Substitutions in a nanobody against a Chromobacterium thioredoxin family protein

Target, a thioredoxin family protein from Chromobacterium: MKNKIDGVGVEVVKFSTSWCGPCKSYAPVFQKAAEALLGDYSFAEVLPEDVDFRSYGVANVPTTIVFVDGFEQGRKQGAMMTTEQIKQFVEASL

Starting nanobody (VHH): QVQLQESGGGLVQAGGSLRLSCAASGSISSFNVMGWYRQAPGKEREFVAGINHVGITLYADSVKGRFTISRDNAKNTVYLQMNSLKPEDTAVYYCAVRELFRGAGGLSRGPGGDYWGQGTQVTVSS

Here is the predicted structure of the unmutated complex.
Amino acid sequence: MKNKIDGVGVEVVKFSTSWCGPCKSYAPVFQKAAEALLGDYSFAEVLPEDVDFRSYGVANVPTTIVFVDGFEQGRKQGAMMTTEQIKQFVEASL
Amino acid sequence: QVQLQESGGGLVQAGGSLRLSCAASGSISSFNVMGWYRQAPGKEREFVAGINHVGITLYADSVKGRFTISRDNAKNTVYLQMNSLKPEDTAVYYCAVRELFRGAGGLSRGPGGDYWGQGTQVTVSS
Repeated sequence: MKNKIDGVGVEVVKFSTSWCGPCKSYAPVFQKAAEALLGDYSFAEVLPEDVDFRSYGVANVPTTIVFVDGFEQGRKQGAMMTTEQIKQFVEASL
Repeated sequence: QVQLQESGGGLVQAGGSLRLSCAASGSISSFNVMGWYRQAPGKEREFVAGINHVGITLYADSVKGRFTISRDNAKNTVYLQMNSLKPEDTAVYYCAVRELFRGAGGLSRGPGGDYWGQGTQVTVSS
């Protein structure tokens, strides 16, 4: 069930704020992952002015959530330090 | 801007059926997931069923085989057919719609909108 829908069905979403130190450190790593996985997954960032973080159960930033076919399949709190860590987290959530 | 209007709740005897409806009005991406959550007294809200814009569905284990989710994209409406109802299904049922993030490579910025209805009570008597 987790493994199938081509790129269109997988979203990797970073919830963050502009004033958070760990978020600032994570942003370039997340950007590099988005570029490295071009065409495989949709990558997005979401700020508090975009949505109510409580609706996603996000209490701490940064938090990264993987949605498959629109359904949450995994989440990780805290900054990931390398693009490979992001890639492996996404693959483990599929 | 986006409003969700739920209907179809009520009181029913165990073993009975109900059909919930939720219509979404306003400007919403055609790329979305519509679904149902429920919250019983003293419990946390839990996922019940969802259906995405191309008809892929997901059900909570507790409702598989008894509940069927469907949608009418022309009406932006999601339905939940609830059969073989049990007292344990008693809860407030909430409609929810989440817009998909449609970036294909590269980083996009939200919003993927996340919208919730006010809830409709379902009560199953023994």

The site spanned the target's strands around E11 and F43 to V46, helix residues F30, Q31 and Y56, an acidic loop at E49 and D50, and the turn from D69 to F71. The nanobody's CDR1 and CDR2 met that turn, and CDR3 covered most of the site. Numbering is sequential along each chain rather than by an antibody scheme, and substitutions are always in the binder. All structures and binding effects here were computed, not measured.

1. G110->K replaced a CDR3 glycine that hydrogen bonded, backbone to backbone, with the target's E45. Against the running best, still the starting design, it was predicted to leave a poorer binder. The mutant had no reliable placement on the target. Lysine might seem to suit these acidic surroundings, but such close backbone pairing probably left little room for a side chain.

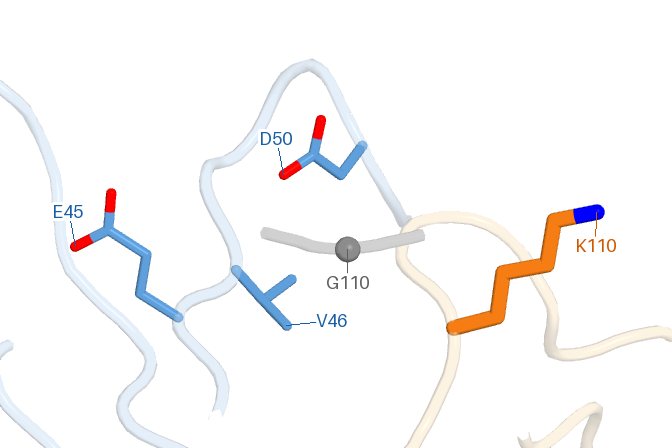
G110->K laid onto the earlier pose near target E45, V46 and D50, with the old side chain gray, the new one orange and target residues blue. Here and below, any dashes link polar atoms that lie close in one sampled model; only those that persist from model to model count as bonds in the text.

2. I56->N changed a CDR2 residue that rested against the target's D69. Predicted binding dropped, and the model could not settle on a bound arrangement. Asparagine can donate a hydrogen bond to aspartate, but isoleucine's nonpolar bulk was apparently more useful here.

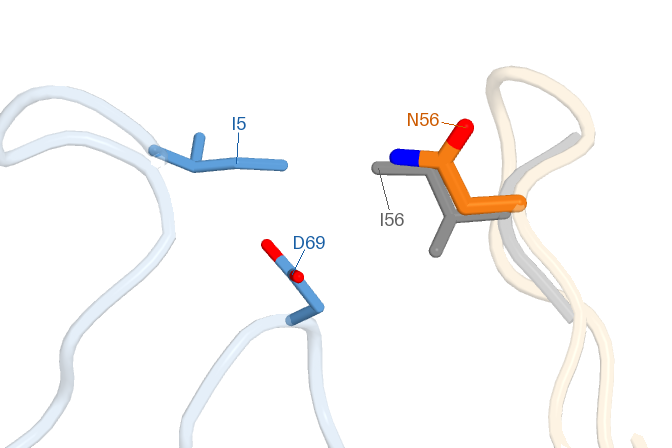
I56->N overlaid on the earlier pose, with target I5 and D69.

3. G105->D/G112->L replaced two CDR3 glycines, the first grazing the target's L38 and the second lacking a stable partner. Modelled binding deteriorated versus the running best, and the docking became uncertain. Either side chain could have restricted the bends the loop needed, so neither can be blamed individually.

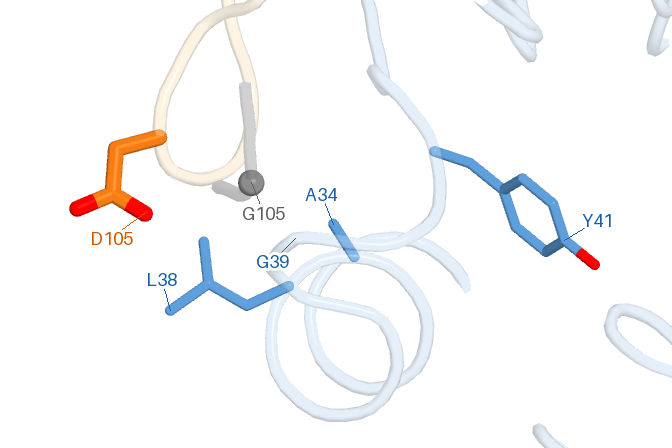
G105->D with target A34, L38, G39 and Y41.

4. G50->F/L100->S altered CDR2's G50, which brushed the target's F71, and CDR3's L100, which lay against the target's E11. Here's the deal with this mutant: it was predicted to bind worse. No dependable complex emerged. The phenylalanine may have crowded the binder's own loops, or serine may have covered too little surface.

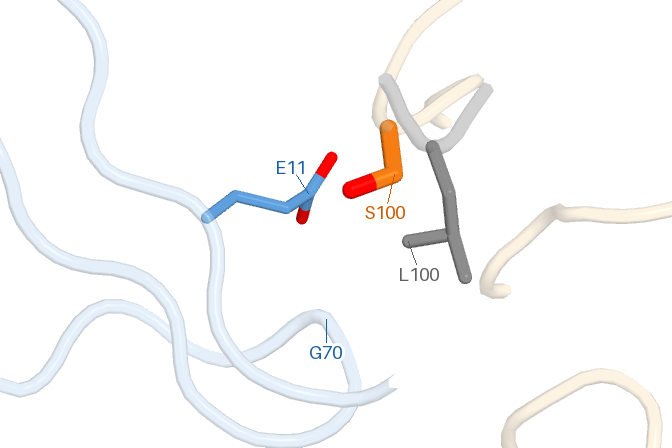
L100->S superimposed on the earlier pose, with target E11 and G70.

5. R98->H changed a well-connected CDR3 arginine. It formed a salt bridge with the target's E11, leaned on Y56, F67 and G70, and hydrogen bonded to the G70 backbone. The prediction was a poorer binder than the running best, with no trustworthy pose. Histidine is shorter and mostly uncharged, so it probably could not link those partners.

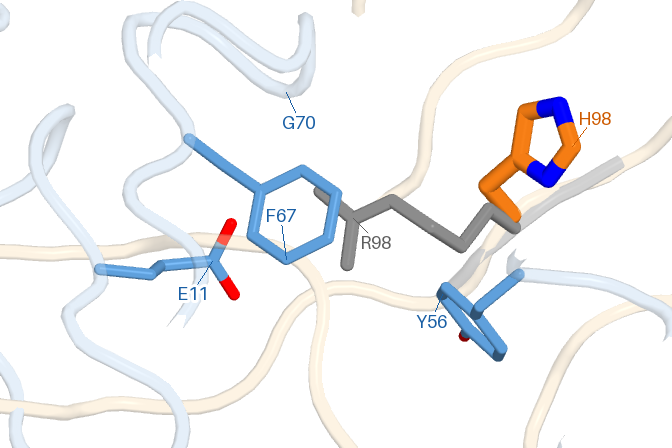
R98->H laid onto the earlier pose, with target E11, Y56, F67 and G70.

6. L107->V/D114->H changed two CDR3 residues. L107 sat against the target's F30, Q31 and F43 to E45, while D114 touched the target's Y56. Predicted binding rose sharply, and this mutant became the running best. V107 kept the same partners, H114 contacted both S55 and Y56, and the binder's framework W116 gained a hydrogen bond to the S55 backbone. Valine may have fitted more neatly, and histidine may have suited the tyrosine better than a carboxylate did, but their contributions were not separated.

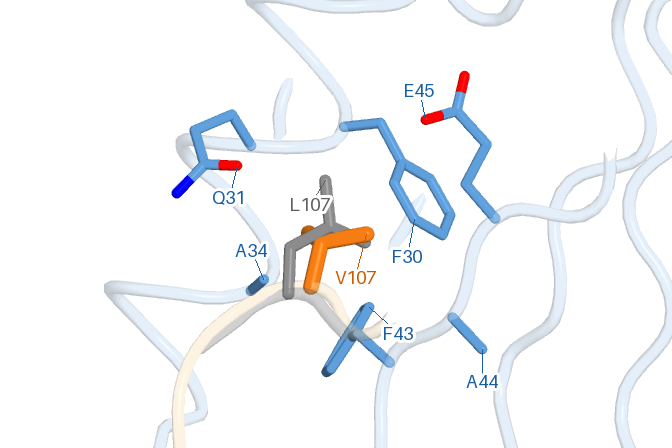
L107->V with target F30, Q31, A34, F43, A44 and E45.

7. F101->M/H114->A removed two rings from CDR3. F101 lay across the target's E11, V13, A44, V46 and Y56, with a backbone hydrogen bond to E11, and H114 met S55 and Y56. Computed binding deteriorated badly versus the running best. M101 kept the hydrogen bond but no longer reached V46 or Y56, and A114 lost S55. Thinner packing at either position, or both, could account for the loss.

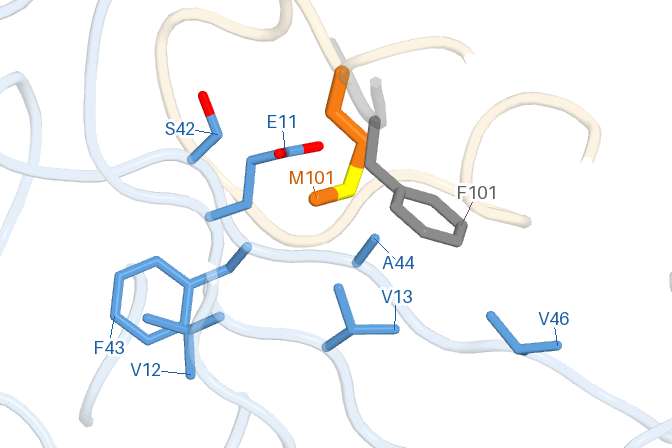
F101->M with target E11, V13, A44, V46 and neighbouring strand residues.

8. R98->M replaced the arginine that paired with the target's E11, bonded to the G70 backbone and touched Y56 and F67. This mutant was expected to bind much worse. Methionine still packed against Y56, F67 and G70, but the salt bridge and hydrogen bond vanished, and the binder's L100 and F101 stopped packing against E11. Together with the histidine result, this suggested that the position needed arginine's charged, hydrogen-bonding tip as well as its length.

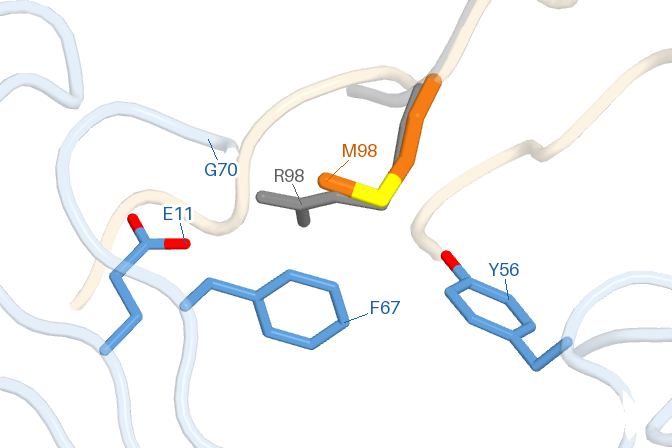
R98->M with target E11, Y56, F67 and G70.

9. G106->V added a side chain where CDR3 only skimmed the target's L38 and F43. It was predicted to give a better binder and was carried forward as the running best. V106 settled against A34 and E35 on the target's helix, although the binder's F101 gave up its packing on E11. A small nonpolar group probably covered helix surface that glycine could not reach.

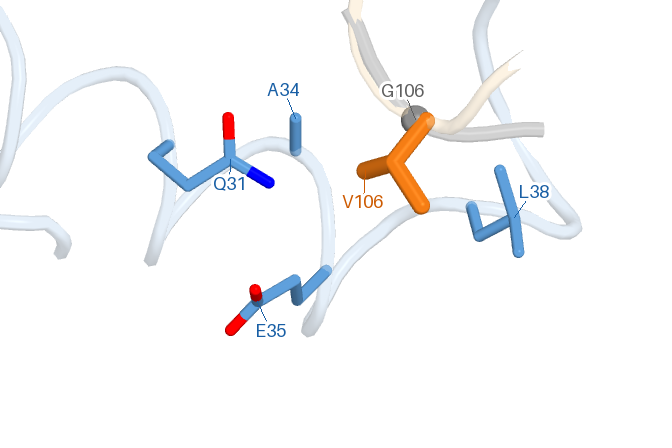
G106->V with target Q31, A34, E35 and L38.

10. L58->D/R98->A changed the CDR2 leucine resting on the target's F71, along with the arginine tied to E11, G70, Y56 and F67. Predicted binding dropped steeply, and no convincing bound structure was found. Losing the arginine had already been costly by itself. Aspartate is also an unlikely partner for a phenyl ring, but this pair could not show whether it added to the damage.

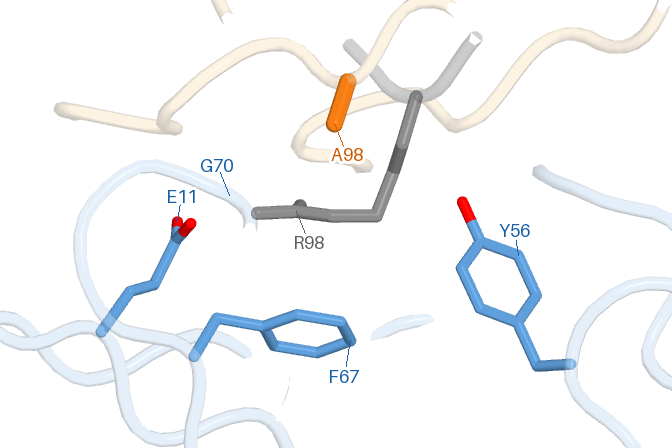
R98->A with target E11, Y56, F67 and G70.

11. F101->H swapped the ring that covered the target's V13, A44, V46 and Y56, at a position whose backbone bonded to E11. Modelled binding deteriorated versus the running best. H101 kept that bond and added a backbone hydrogen bond to S42, but lost V46 and Y56, just as methionine had. This largely hydrophobic patch seemed to prefer the larger, nonpolar ring.

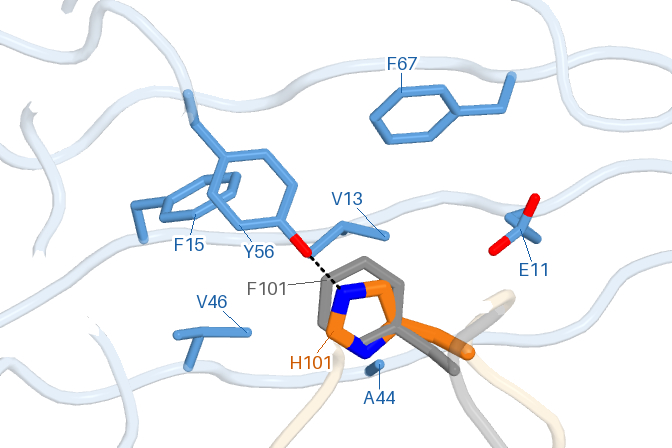
F101->H with target E11, V13, F15, A44, V46, Y56 and F67.

12. G113->Y/H114->D changed a glycine in faint contact with the target's V51 and Y56, and returned position 114 to aspartate. H114 had rested on S55 and Y56, with a backbone hydrogen bond to S55. The pair was predicted to bind much worse. Y113 only grazed D50 and V51, while D114 hydrogen bonded to S55 but left Y56. The binder's W116 lost S55 and its P111 lost D50, and new packing by H53 on the target's V8 and F101 on E11 did not compensate. This end of CDR3 had probably shifted, though either substitution could have caused that.

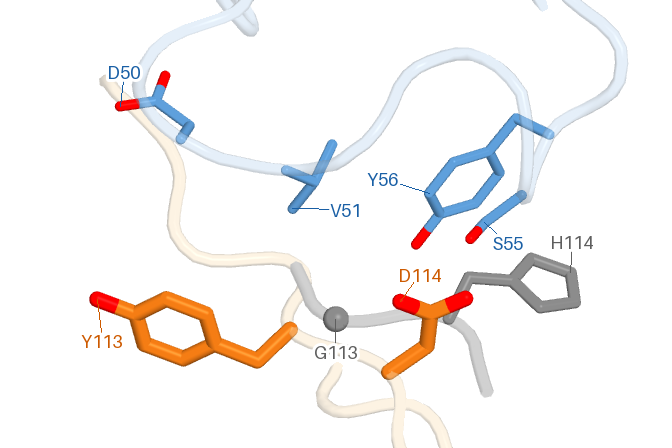
G113->Y/H114->D with target D50, V51, S55 and Y56.

13. P111->K replaced a CDR3 proline lying against the target's D50. The computed result was a better binder, which became the running best. K111 still packed against D50, without a salt bridge. The binder's F101 traded A44 for F15, and its R109 stopped packing against L47 and D50. Positive charge near the acidic loop, or a freer backbone, may have helped, but the contacts gave no clear explanation.

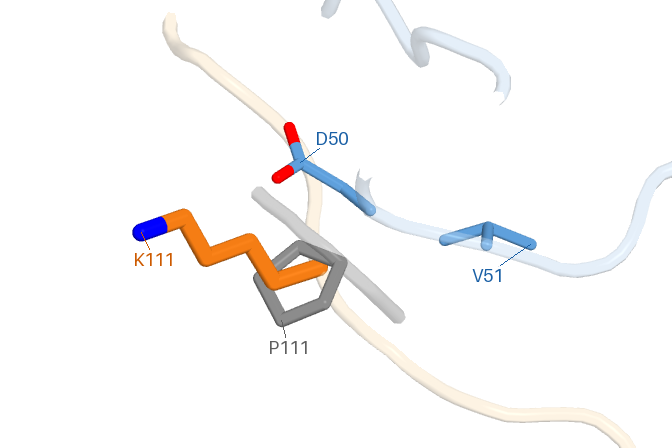
P111->K with target D50 and V51.

14. F31->H/N52->W changed a CDR1 residue with no lasting target contact and the CDR2 asparagine that hydrogen bonded to the backbone of the target's D69. Predicted binding dropped heavily, and the mutant could not be placed with confidence. Tryptophan may have been too bulky to preserve that bond, though an effect of H31 on CDR1's shape could not be excluded.

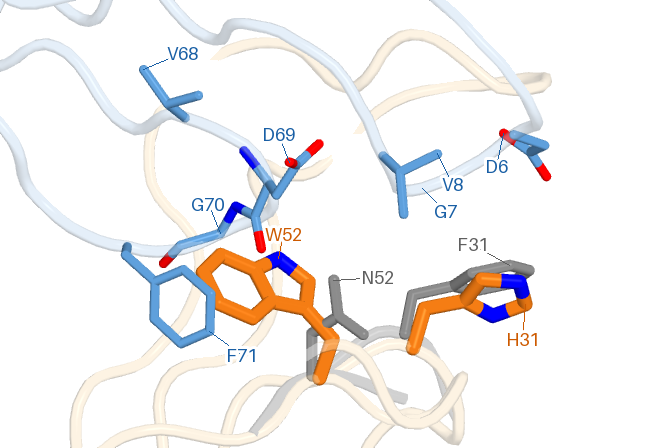
F31->H/N52->W overlaid on the earlier pose, with target D6 to V8 and V68 to F71.

15. L100->M replaced the leucine beside the target's E11. Modelled binding held steady versus the running best, and leucine was retained. M100 touched the target's G7 instead, and the binder's F101 lost F15. The position seemed able to accept another nonpolar side chain of similar size.

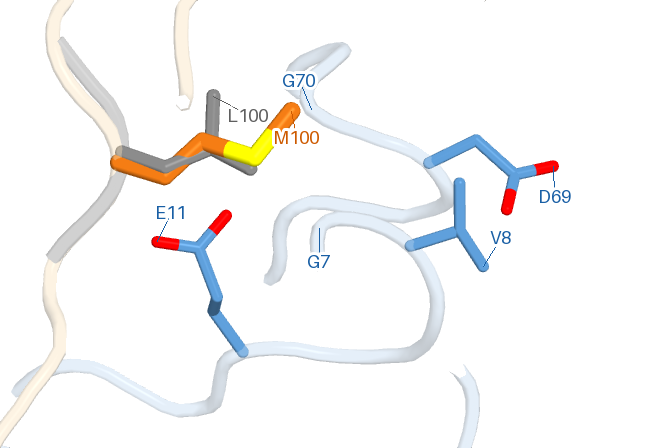
L100->M with target G7, V8, E11, D69 and G70.

16. G112->D replaced a glycine whose backbone by now hydrogen bonded to the target's Y56. This mutant was predicted to bind worse and was not kept. D112 lost the bond and made only glancing contact with V51 and Y56. The binder's F101 again lost F15, but that had cost little in the previous mutant. More likely, glycine allowed the backbone geometry needed to reach Y56.

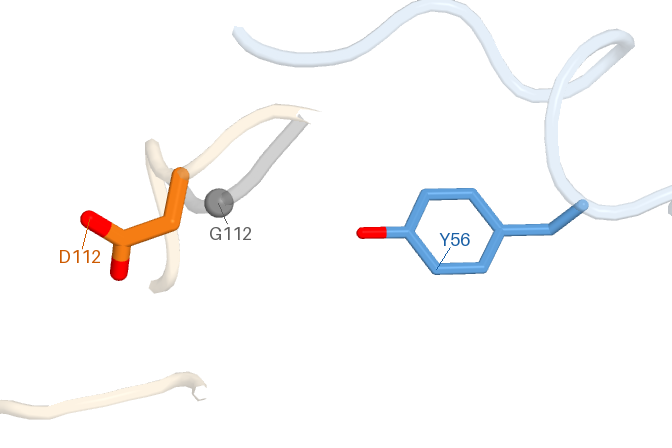
G112->D with target Y56.

The overall best was mutant 13, carrying G106->V/L107->V/P111->K/D114->H. It had a confidently modelled interface and was predicted to bind far better than the starting design.

Final sequence: QVQLQESGGGLVQAGGSLRLSCAASGSISSFNVMGWYRQAPGKEREFVAGINHVGITLYADSVKGRFTISRDNAKNTVYLQMNSLKPEDTAVYYCAVRELFRGAGVVSRGKGGHYWGQGTQVTVSS

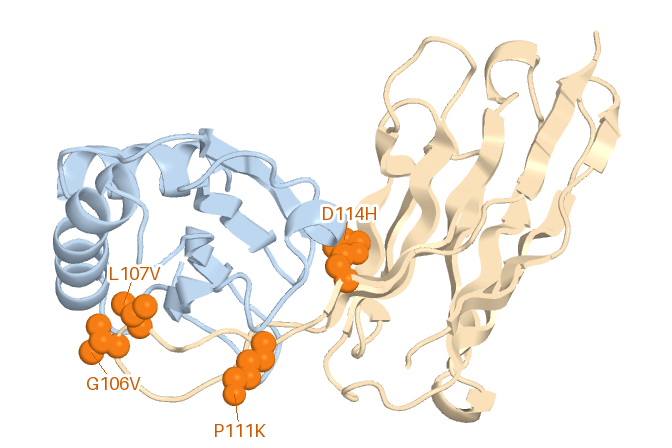
The final complex, with the target pale blue, the binder pale orange and side chains that differ from the start as orange spheres.

So what did this target want? The predictions favored a CDR3 anchored by R98, whose charged tip served the target's E11 and G70, and by F101, whose nonpolar ring covered V13, V46 and Y56. The binder's S108 and G110 paired with the target's backbone at F43 and E45, and R109 formed salt bridges with E49 and D50. Around that core, the predictions favored valine at 106 against the helix, lysine at 111 beside the acidic loop, and valine at 107 together with histidine at 114, the latter working alongside W116 at the target's S55. Position 100 took either leucine or methionine.

At the target's D69 to F71 turn, the best design kept nonpolar V33, I56 and L58 and the hydrogen bond from N52, though only I56 was tested alone. The predictions argued against removing the charge at 98, making 56 or 101 more polar, and putting side chains on G110 or G112. The glycines that bonded to the target through their backbones were better left alone, while the loosely touching G106 had room for more.